# Recognition of a Mut7-C RNAse domain-containing protein by a helical minibinder

A surface that mixes aromatic rings, exposed backbone and charged side chains poses an awkward chemical problem. A partner must cover the nonpolar patches while replacing the hydrogen bonds that nearby polar groups would otherwise make with water. The target here, a bacterial Mut7-C RNAse domain-containing protein, presented such a surface to a three-helix minibinder of 63 residues.

Target sequence: MRLISNLKFIVDNNVGKLAKWLRIMGYDTLFFNGSDDSGMIAIALAEDRVILTRDTQIIKRRVVTRGQLKAILIQSDEPERQMRQVIDSLNLDWQFKSFTICLECNQPLVERSKQQVKDLVPPYVFKTQSQYMECPACHRIYWRGTHWQAMTKKLGKFTKS

Starting binder sequence: MEELIEEFERLVVEAGKVYNLFFNENKGKYYAFKEAARKGDIERAKRLIRELIRKLKELMEEY

In silico complex, binder last:
Amino acid sequence: MRLISNLKFIVDNNVGKLAKWLRIMGYDTLFFNGSDDSGMIAIALAEDRVILTRDTQIIKRRVVTRGQLKAILIQSDEPERQMRQVIDSLNLDWQFKSFTICLECNQPLVERSKQQVKDLVPPYVFKTQSQYMECPACHRIYWRGTHWQAMTKKLGKFTKS
Amino acid sequence: MEELIEEFERLVVEAGKVYNLFFNENKGKYYAFKEAARKGDIERAKRLIRELIRKLKELMEEY
Repeated sequence: MRLISNLKFIVDNNVGKLAKWLRIMGYDTLFFNGSDDSGMIAIALAEDRVILTRDTQIIKRRVVTRGQLKAILIQSDEPERQMRQVIDSLNLDWQFKSFTICLECNQPLVERSKQQVKDLVPPYVFKTQSQYMECPACHRIYWRGTHWQAMTKKLGKFTKS
Repeated sequence: MEELIEEFERLVVEAGKVYNLFFNENKGKYYAFKEAARKGDIERAKRLIRELIRKLKELMEEY
């Protein structure tokens, strides 16, 4: 049931960098910060999220083993191997909607004009950038720097196995 | 010192979206650098900005 490229995720503390990469790719990825497996599962069921975890107890829950909830047991501590596993397992589109999700708040970003960010970004950023995105929740302002090419190349490597 | 500051600023522009991840983890050191520079403690300010440059480069290579 992966005809829709708009998958949603929920992750725990053990795979935090994975959440950042998924958000870079443009996937709605909720970071569960609680200690309660039942809470994580309840959210995943209510919001139709794939669970990404290193906790084997979650994988053994009946809602997972009976197919009501999708969960992936992440095998590695290394973020690159984690992303490769997830991309391969779900056939993710790594070019999906990069630069659309707040890396910290998981909110969709909103485009802002240069005038709207005047005095809100460092002067050297304001002078050199023309495209800005803002998180409506935390008000962090993002810009597309030249490092974006390197991130795009790394994402491409994650799809080659 | 001005050369180091310019290098850091160019990296911030270059990092773009990734800079926000860097700042969250390094804001204490950034404020320590600003304070050292304000007080004229030049050797401490240089040491701090060099470390900030190194850590930002590391994060950019990671992501």

All structures, and every gain, loss or retention of binding, were computed rather than measured. Each design was made from the running best, initially the starting binder, and compared with it.

## Design 1: p.Gly16Thr/p.Glu61Trp

Binder Gly16, in the loop after helix 1, grazed target Trp143 and Gly145, while Glu61 in helix 3 made a backbone hydrogen bond to target Lys154. The paired edits made predicted binding much weaker. The binder could no longer be placed reliably, and neither edit could be blamed individually.

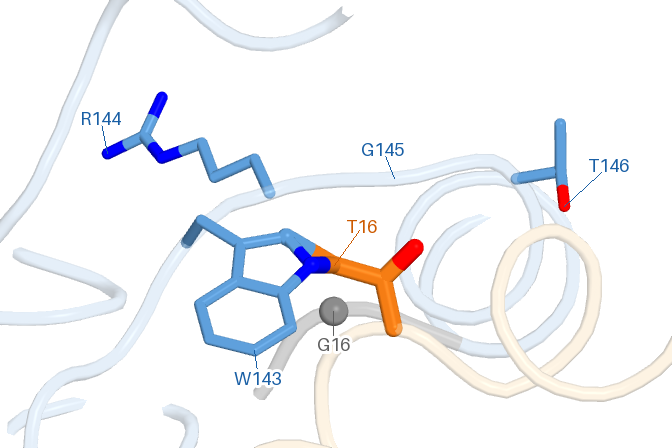
The p.Gly16Thr edit, with the old residue in gray, the new one in orange, and target Trp143, Arg144, Gly145 and Thr146 in blue. In every panel, a dashed line is a polar contact in that particular model; the text follows the consensus of the predictions, so the two can differ.

## Design 2: p.Gly16Val

The same binder glycine, lying lightly against target Trp143 and Gly145, was now replaced alone. Modeling suggested that, upon p.Gly16Val, the binder lost much of its affinity. No dependable bound arrangement emerged. Valine and threonine both branch next to the backbone, so this loop may have needed glycine's small size or conformational freedom.

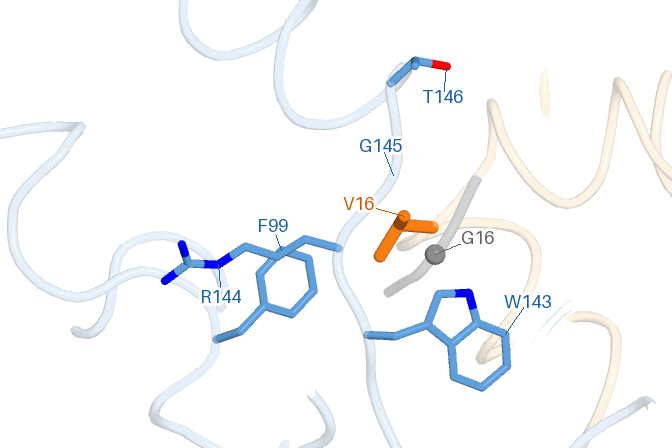
The p.Gly16Val edit beside target Phe99, Trp143, Arg144 and Gly145.

## Design 3: p.Val13Trp/p.Glu62Phe

Binder Val13 in helix 1 rested against target Tyr124 and Val125 and made a backbone hydrogen bond to Trp143. Binder Glu62 in helix 3 lay against target Lys17 in a salt bridge and made a backbone hydrogen bond to Lys154. The predicted change in binding was a large decrease. The new contacts were uncertain, although tryptophan may have overfilled the space that valine occupied.

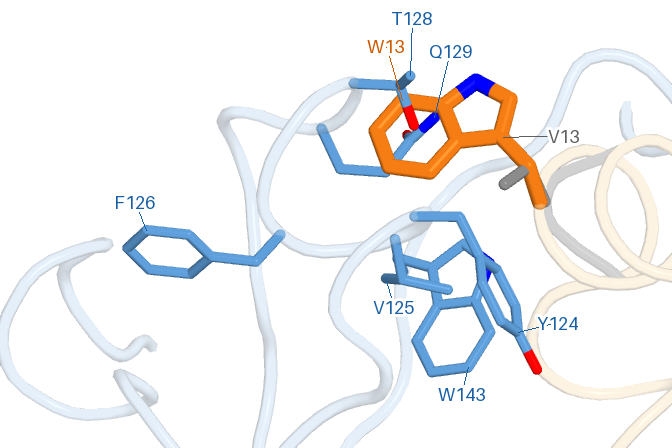
The p.Val13Trp edit, laid onto the earlier design's pose, near target Tyr124, Val125, Thr128 and Trp143.

## Design 4: p.Val12Leu/p.Leu21Gly

Binder Val12 in helix 1 touched target Tyr124 and Trp143, with a backbone hydrogen bond to the latter. Binder Leu21 in helix 2 met target Lys20 and Leu103. Computed binding with these edits worsened sharply, leaving no trustworthy complex. Glycine removed a nonpolar side chain and may have loosened helix 2, though crowding by the new leucine was also possible.

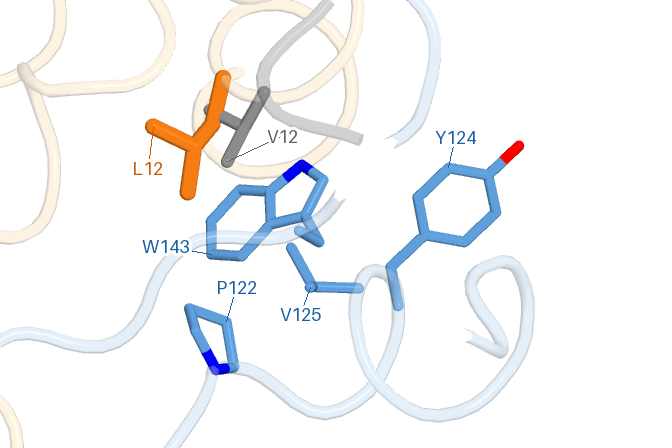
The p.Val12Leu edit with target Pro122, Tyr124, Val125 and Trp143.

## Design 5: p.Met60Arg/p.Glu62Val

In binder helix 3, Met60 leaned on target His147 and made a backbone hydrogen bond to it, while Glu62 engaged target Lys17 and Lys154. The change was predicted to hurt binding severely, and the binder's position became uncertain. Adding a positive charge and removing a negative one near these lysines may have contributed, as may the loss of methionine's contact.

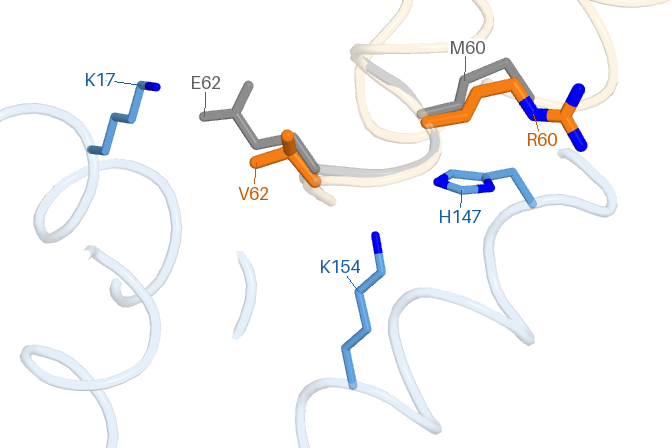
The p.Met60Arg/p.Glu62Val edits, superposed on the earlier pose, with target Lys17, His147 and Lys154.

## Design 6: p.Ala15Leu

Binder Ala15, at the end of helix 1, only brushed target His147. Following p.Ala15Leu, modeled binding was greatly reduced. No reliable contacts could be read, but the isolated edit suggested that there was little room here for a larger side chain.

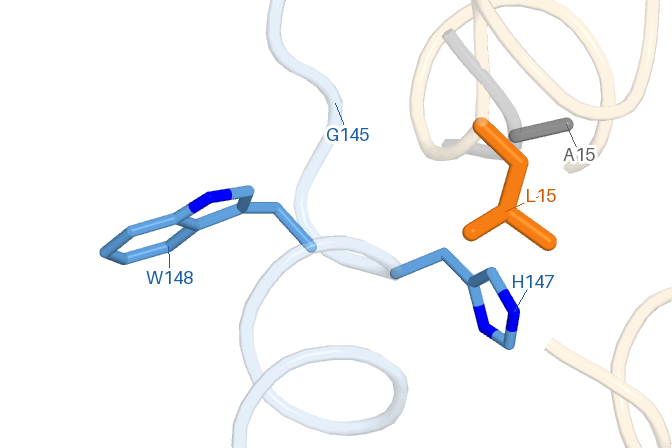
The p.Ala15Leu edit, laid onto the earlier pose, beside target Gly145, His147 and Trp148.

## Design 7: p.Met60Ser/p.Tyr63Phe

Binder Met60 contacted target His147, and the terminal Tyr63 lay across target Lys20, Trp21 and Ile24. Together the edits made predicted binding far weaker, with no settled placement of the binder. Phenylalanine kept the ring but lacked the hydroxyl, while serine gave up most of methionine's nonpolar reach. Either loss could have mattered.

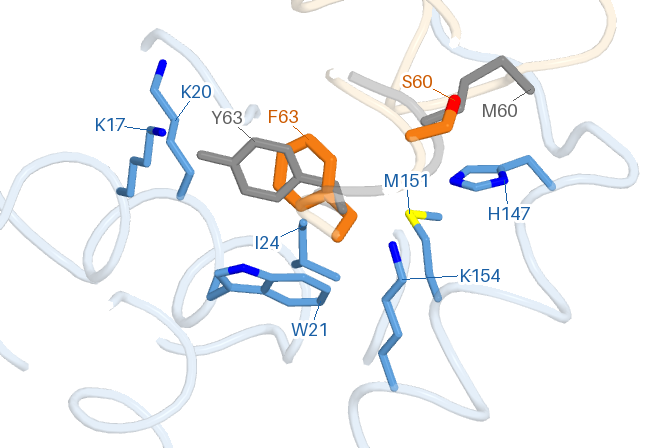
The p.Met60Ser/p.Tyr63Phe edits, superposed on the earlier pose, with target Lys20, Trp21, Ile24 and His147.

## Design 8: p.Leu21Phe/p.Glu62Ala

Binder Leu21 sat against target Lys20 and Leu103, and binder Glu62 paired with target Lys17. Modeling suggested that the binder lost a great deal of affinity upon these edits. The bound geometry was unresolved. A rigid ring may have fitted less well than leucine, but its effect could not be separated from that of the alanine.

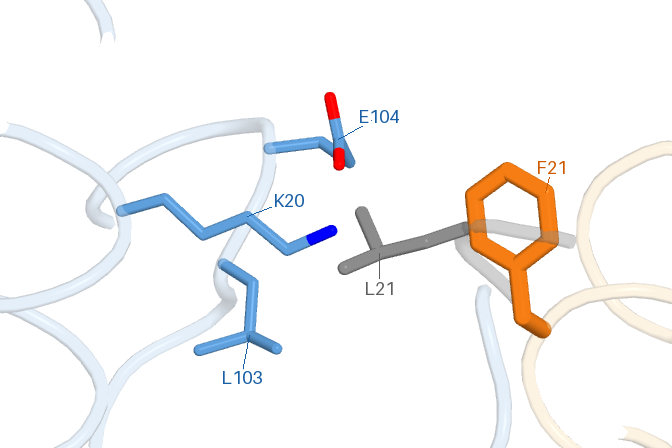
The p.Leu21Phe edit near target Lys20, Leu103 and Glu104.

## Design 9: p.Glu14Tyr/p.Ala15Ser

Binder Glu14 in helix 1 lay against target Thr146 and His147, hydrogen-bonded backbone to backbone, and neighboring Ala15 skimmed the same histidine. The computed change in binding was a steep decrease. No convincing complex remained to explain it, although either edit might have disturbed the backbone pairing at this helix end.

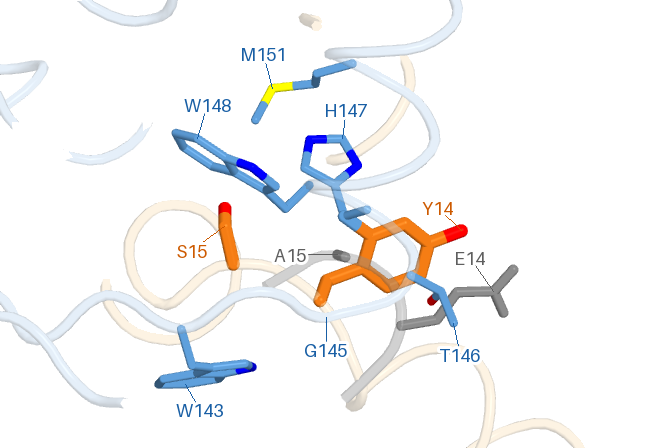
The p.Glu14Tyr/p.Ala15Ser edits with target Gly145, Thr146, His147 and Trp148.

## Design 10: p.Ala15Arg/p.Asn20Asp

Binder Ala15 had only slight contact with target His147. Binder Asn20 in helix 2 touched target Arg140 and Tyr142 and hydrogen-bonded to the backbone of Ile141. Predicted binding with this pair worsened greatly, and the binder found no definite position. Arginine may have been too bulky, and aspartate, though complementary in charge to target Arg140, lacked asparagine's hydrogen-bond donor.

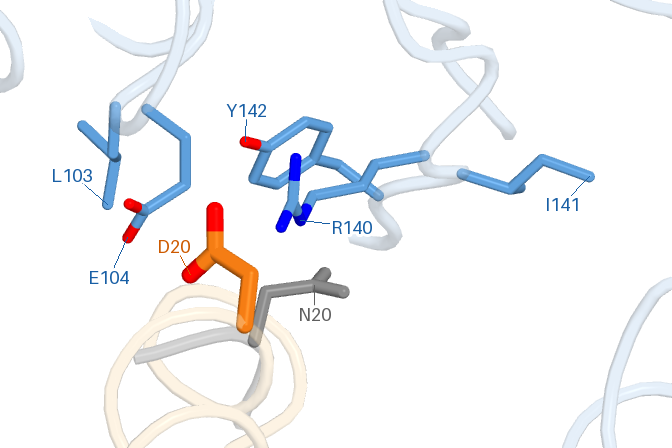
The p.Asn20Asp edit, laid onto the earlier pose, near target Glu104, Arg140, Ile141 and Tyr142.

## Design 11: p.Gly16Val/p.Val18Ser

Binder Gly16 bordered target Trp143 and Gly145, and Val18 in helix 2 touched target Met151. The change hurt modeled binding badly and gave no reliable arrangement. Because p.Gly16Val alone had done likewise, little could be inferred about the serine. The starting binder remained the running best, with no edit so far retained.

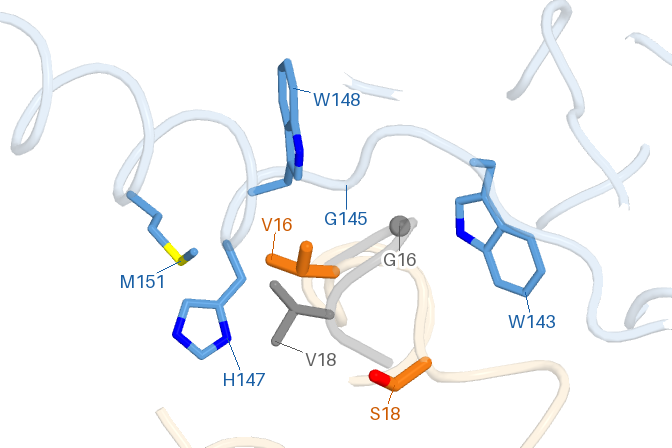
The p.Gly16Val/p.Val18Ser edits beside target Trp143, Gly145, His147 and Met151.

## Design 12: p.Arg10Lys

Binder Arg10 in helix 1 had no persistent contact with the target. Following p.Arg10Lys, predicted binding was enhanced, and this design became the running best.

The lysine made no lasting contact either. Elsewhere, binder Asn24 came against target Glu104, and binder Lys17 lost its hydrogen bond to the backbone of target Ile101. These shifts did not clearly explain the gain.

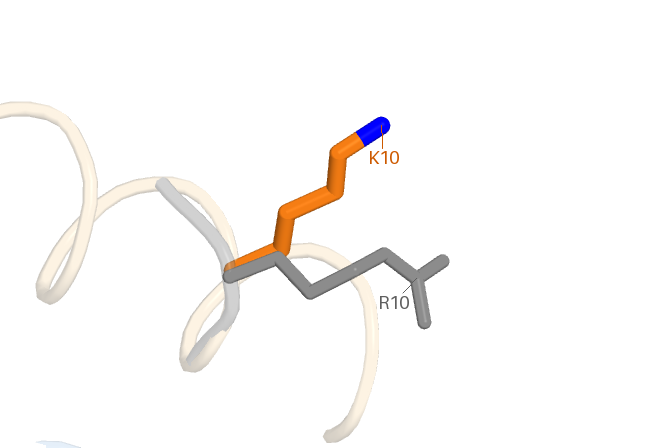
The p.Arg10Lys edit, with no target residue near enough to be drawn.

## Design 13: p.Val18Ile/p.Lys55Arg

Binder Val18 rested on target Met151, whereas Lys55 in helix 3 had no regular partner on the target. The edits made predicted binding stronger, and both joined p.Arg10Lys in the running best.

Binder Ile18 kept the contact with target Met151 and also reached His147, while binder Arg55 remained unengaged. Isoleucine's extra carbon plausibly filled space at the interface, although that edit was not tested alone.

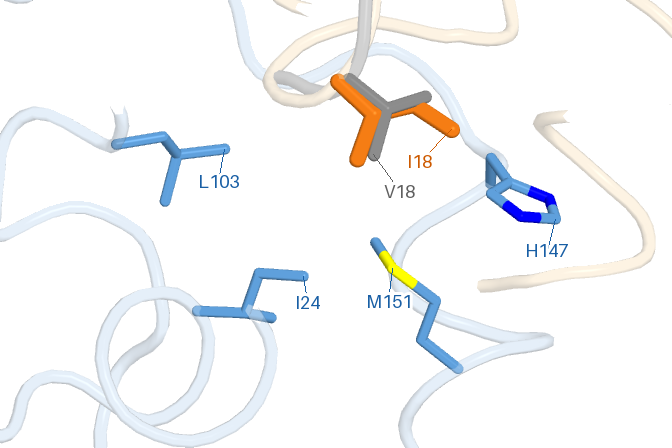
The p.Val18Ile edit among target Ile24, Leu103, His147 and Met151.

## Design 14: p.Lys17Tyr/p.Asn24Ser

The binder's loop residue Lys17 lay against target Phe99, Leu103 and Tyr142 and paired backbones with Trp143. Its hydrogen bond to the backbone of target Ile101 was present again in the running best. Binder Asn24 in helix 2 touched target Glu104 and hydrogen-bonded to it and to Arg140. Modeling suggested that, upon these edits, the binder gained affinity, and both were carried into the running best.

Binder Tyr17 preserved the lysine's contacts, reached target Ile24 and Trp148, and extended the backbone pairing to Arg144. Binder Ser24 kept the hydrogen bonds to target Glu104 and Arg140, while binder Val12 lost its backbone bond to target Trp143. Tyrosine probably suited this largely nonpolar pocket by supplying a ring and a hydrogen-bonding tip without burying a charge, but the serine may have shared the credit.

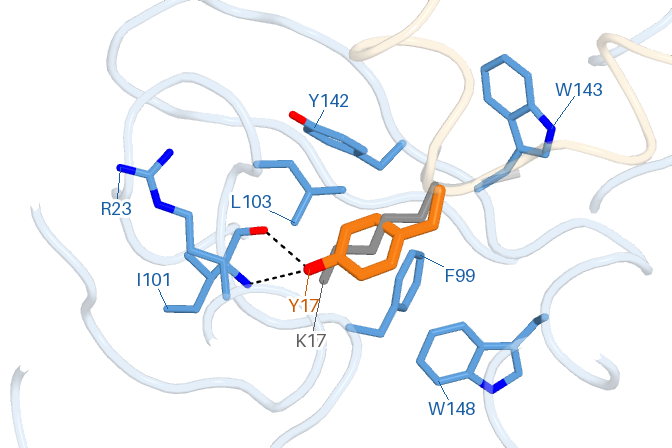
The p.Lys17Tyr edit with target Phe99, Ile101, Leu103, Tyr142, Trp143 and Trp148.

## Design 15: p.Glu62Arg

Binder Glu62 formed a salt bridge with target Lys17 and a backbone hydrogen bond to Lys154. The computation showed essentially no change in binding for p.Glu62Arg, and the running best stood.

The arginine kept the backbone bond and lay against target Lys17 despite their like charges. The salt bridge therefore seemed to contribute little, perhaps because water screened these flexible side chains.

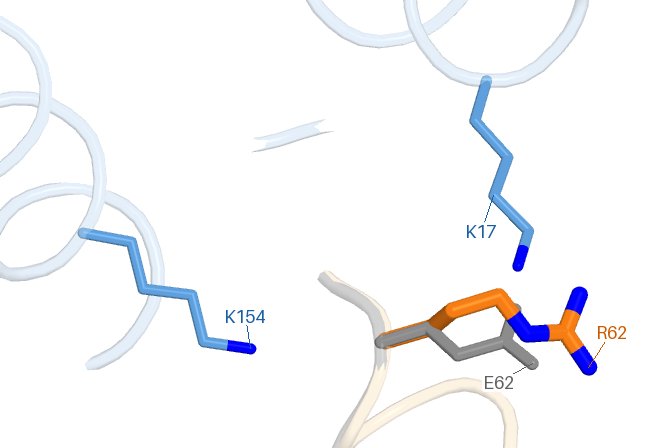
The p.Glu62Arg edit beside target Lys17 and Lys154.

## Design 16: p.Glu62Asp

The same binder glutamate, linked to target Lys17 and Lys154, was shortened by one carbon. Predicted binding with p.Glu62Asp held at about the same level, and the edit was not adopted.

Aspartate touched target Lys17 and kept the salt bridge, but the backbone bond to Lys154 disappeared, as did the contact between binder Ile18 and target His147. Neither lost contact appeared essential in this setting.

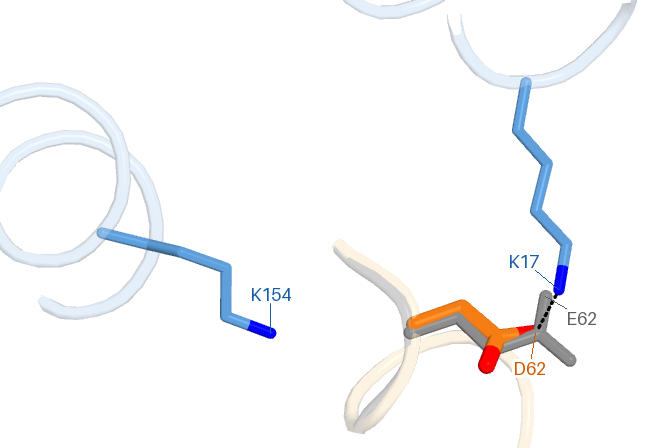
The p.Glu62Asp edit beside target Lys17 and Lys154.

## Design 17: p.Glu9Trp/p.Ile18Phe

Binder Glu9 in helix 1 rested against target Tyr124, and binder Ile18 against target His147 and Met151. The change was predicted to hurt binding, so neither edit was kept.

Both rings retained their predecessors' contacts, with Trp9 adding target Pro122 and Phe18 adding target Ile24. Binder Lys10 now touched target Tyr124, while binder Val12 no longer did. The larger side chains may have displaced helix 1 from a better fit, though which was responsible remained unknown.

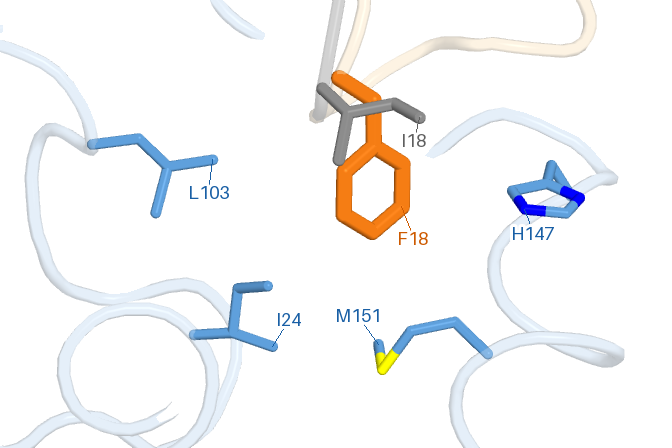
The p.Ile18Phe edit among target Ile24, Leu103, His147 and Met151.

## The resulting binder

Design 14 was the best overall. It carried p.Arg10Lys/p.Lys17Tyr/p.Val18Ile/p.Asn24Ser/p.Lys55Arg and was predicted to bind far better than the starting binder, through a confidently modeled interface.

Final binder sequence: MEELIEEFEKLVVEAGYIYNLFFSENKGKYYAFKEAARKGDIERAKRLIRELIRRLKELMEEY

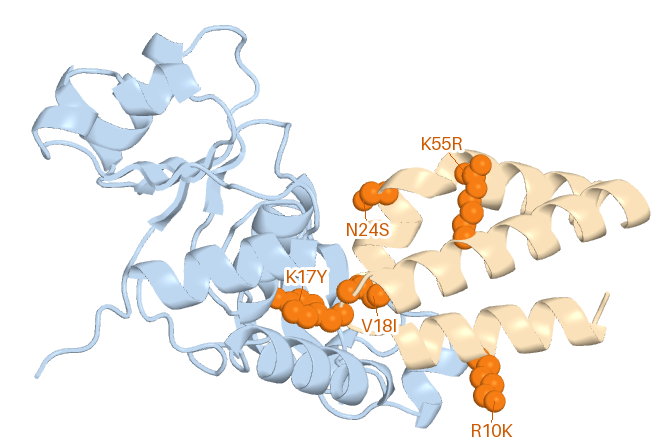
The whole final complex, with the target in pale blue, the binder in pale orange and the side chains that differ from the start as orange spheres.

## What the predictions favored

The modeled interface centered on the binder segment from residue 13 to 17, which made backbone hydrogen bonds along the target stretch from Trp143 to His147. Here the predictions favored alanine at 15, glycine at 16 and, at 17, a tyrosine that filled the target's aromatic pocket while bonding to the Ile101 backbone.

Around this center, the favored binder used medium-sized aliphatic side chains: valines 12 and 13 against target Tyr124, isoleucine 18 against Met151, leucine 21 against Leu103 and methionine 60 against His147. Binder tyrosines 19 and 63 covered target Trp143 and Trp21, respectively. Small neutral polar residues at binder positions 20 and 24 supplied hydrogen bonds around target Glu104, Arg140 and Ile141. Binder position 62 accepted either charge, and lysine at 10 was preferred to arginine for no evident structural reason.

The clearest thing to avoid was added bulk at binder positions 15 and 16, where single edits sharply reduced predicted binding. Paired edits argued more tentatively against aromatic rings at 9, 13, 14, 18 and 21, an acid at 20, and replacing the nonpolar side chains at 21 and 60.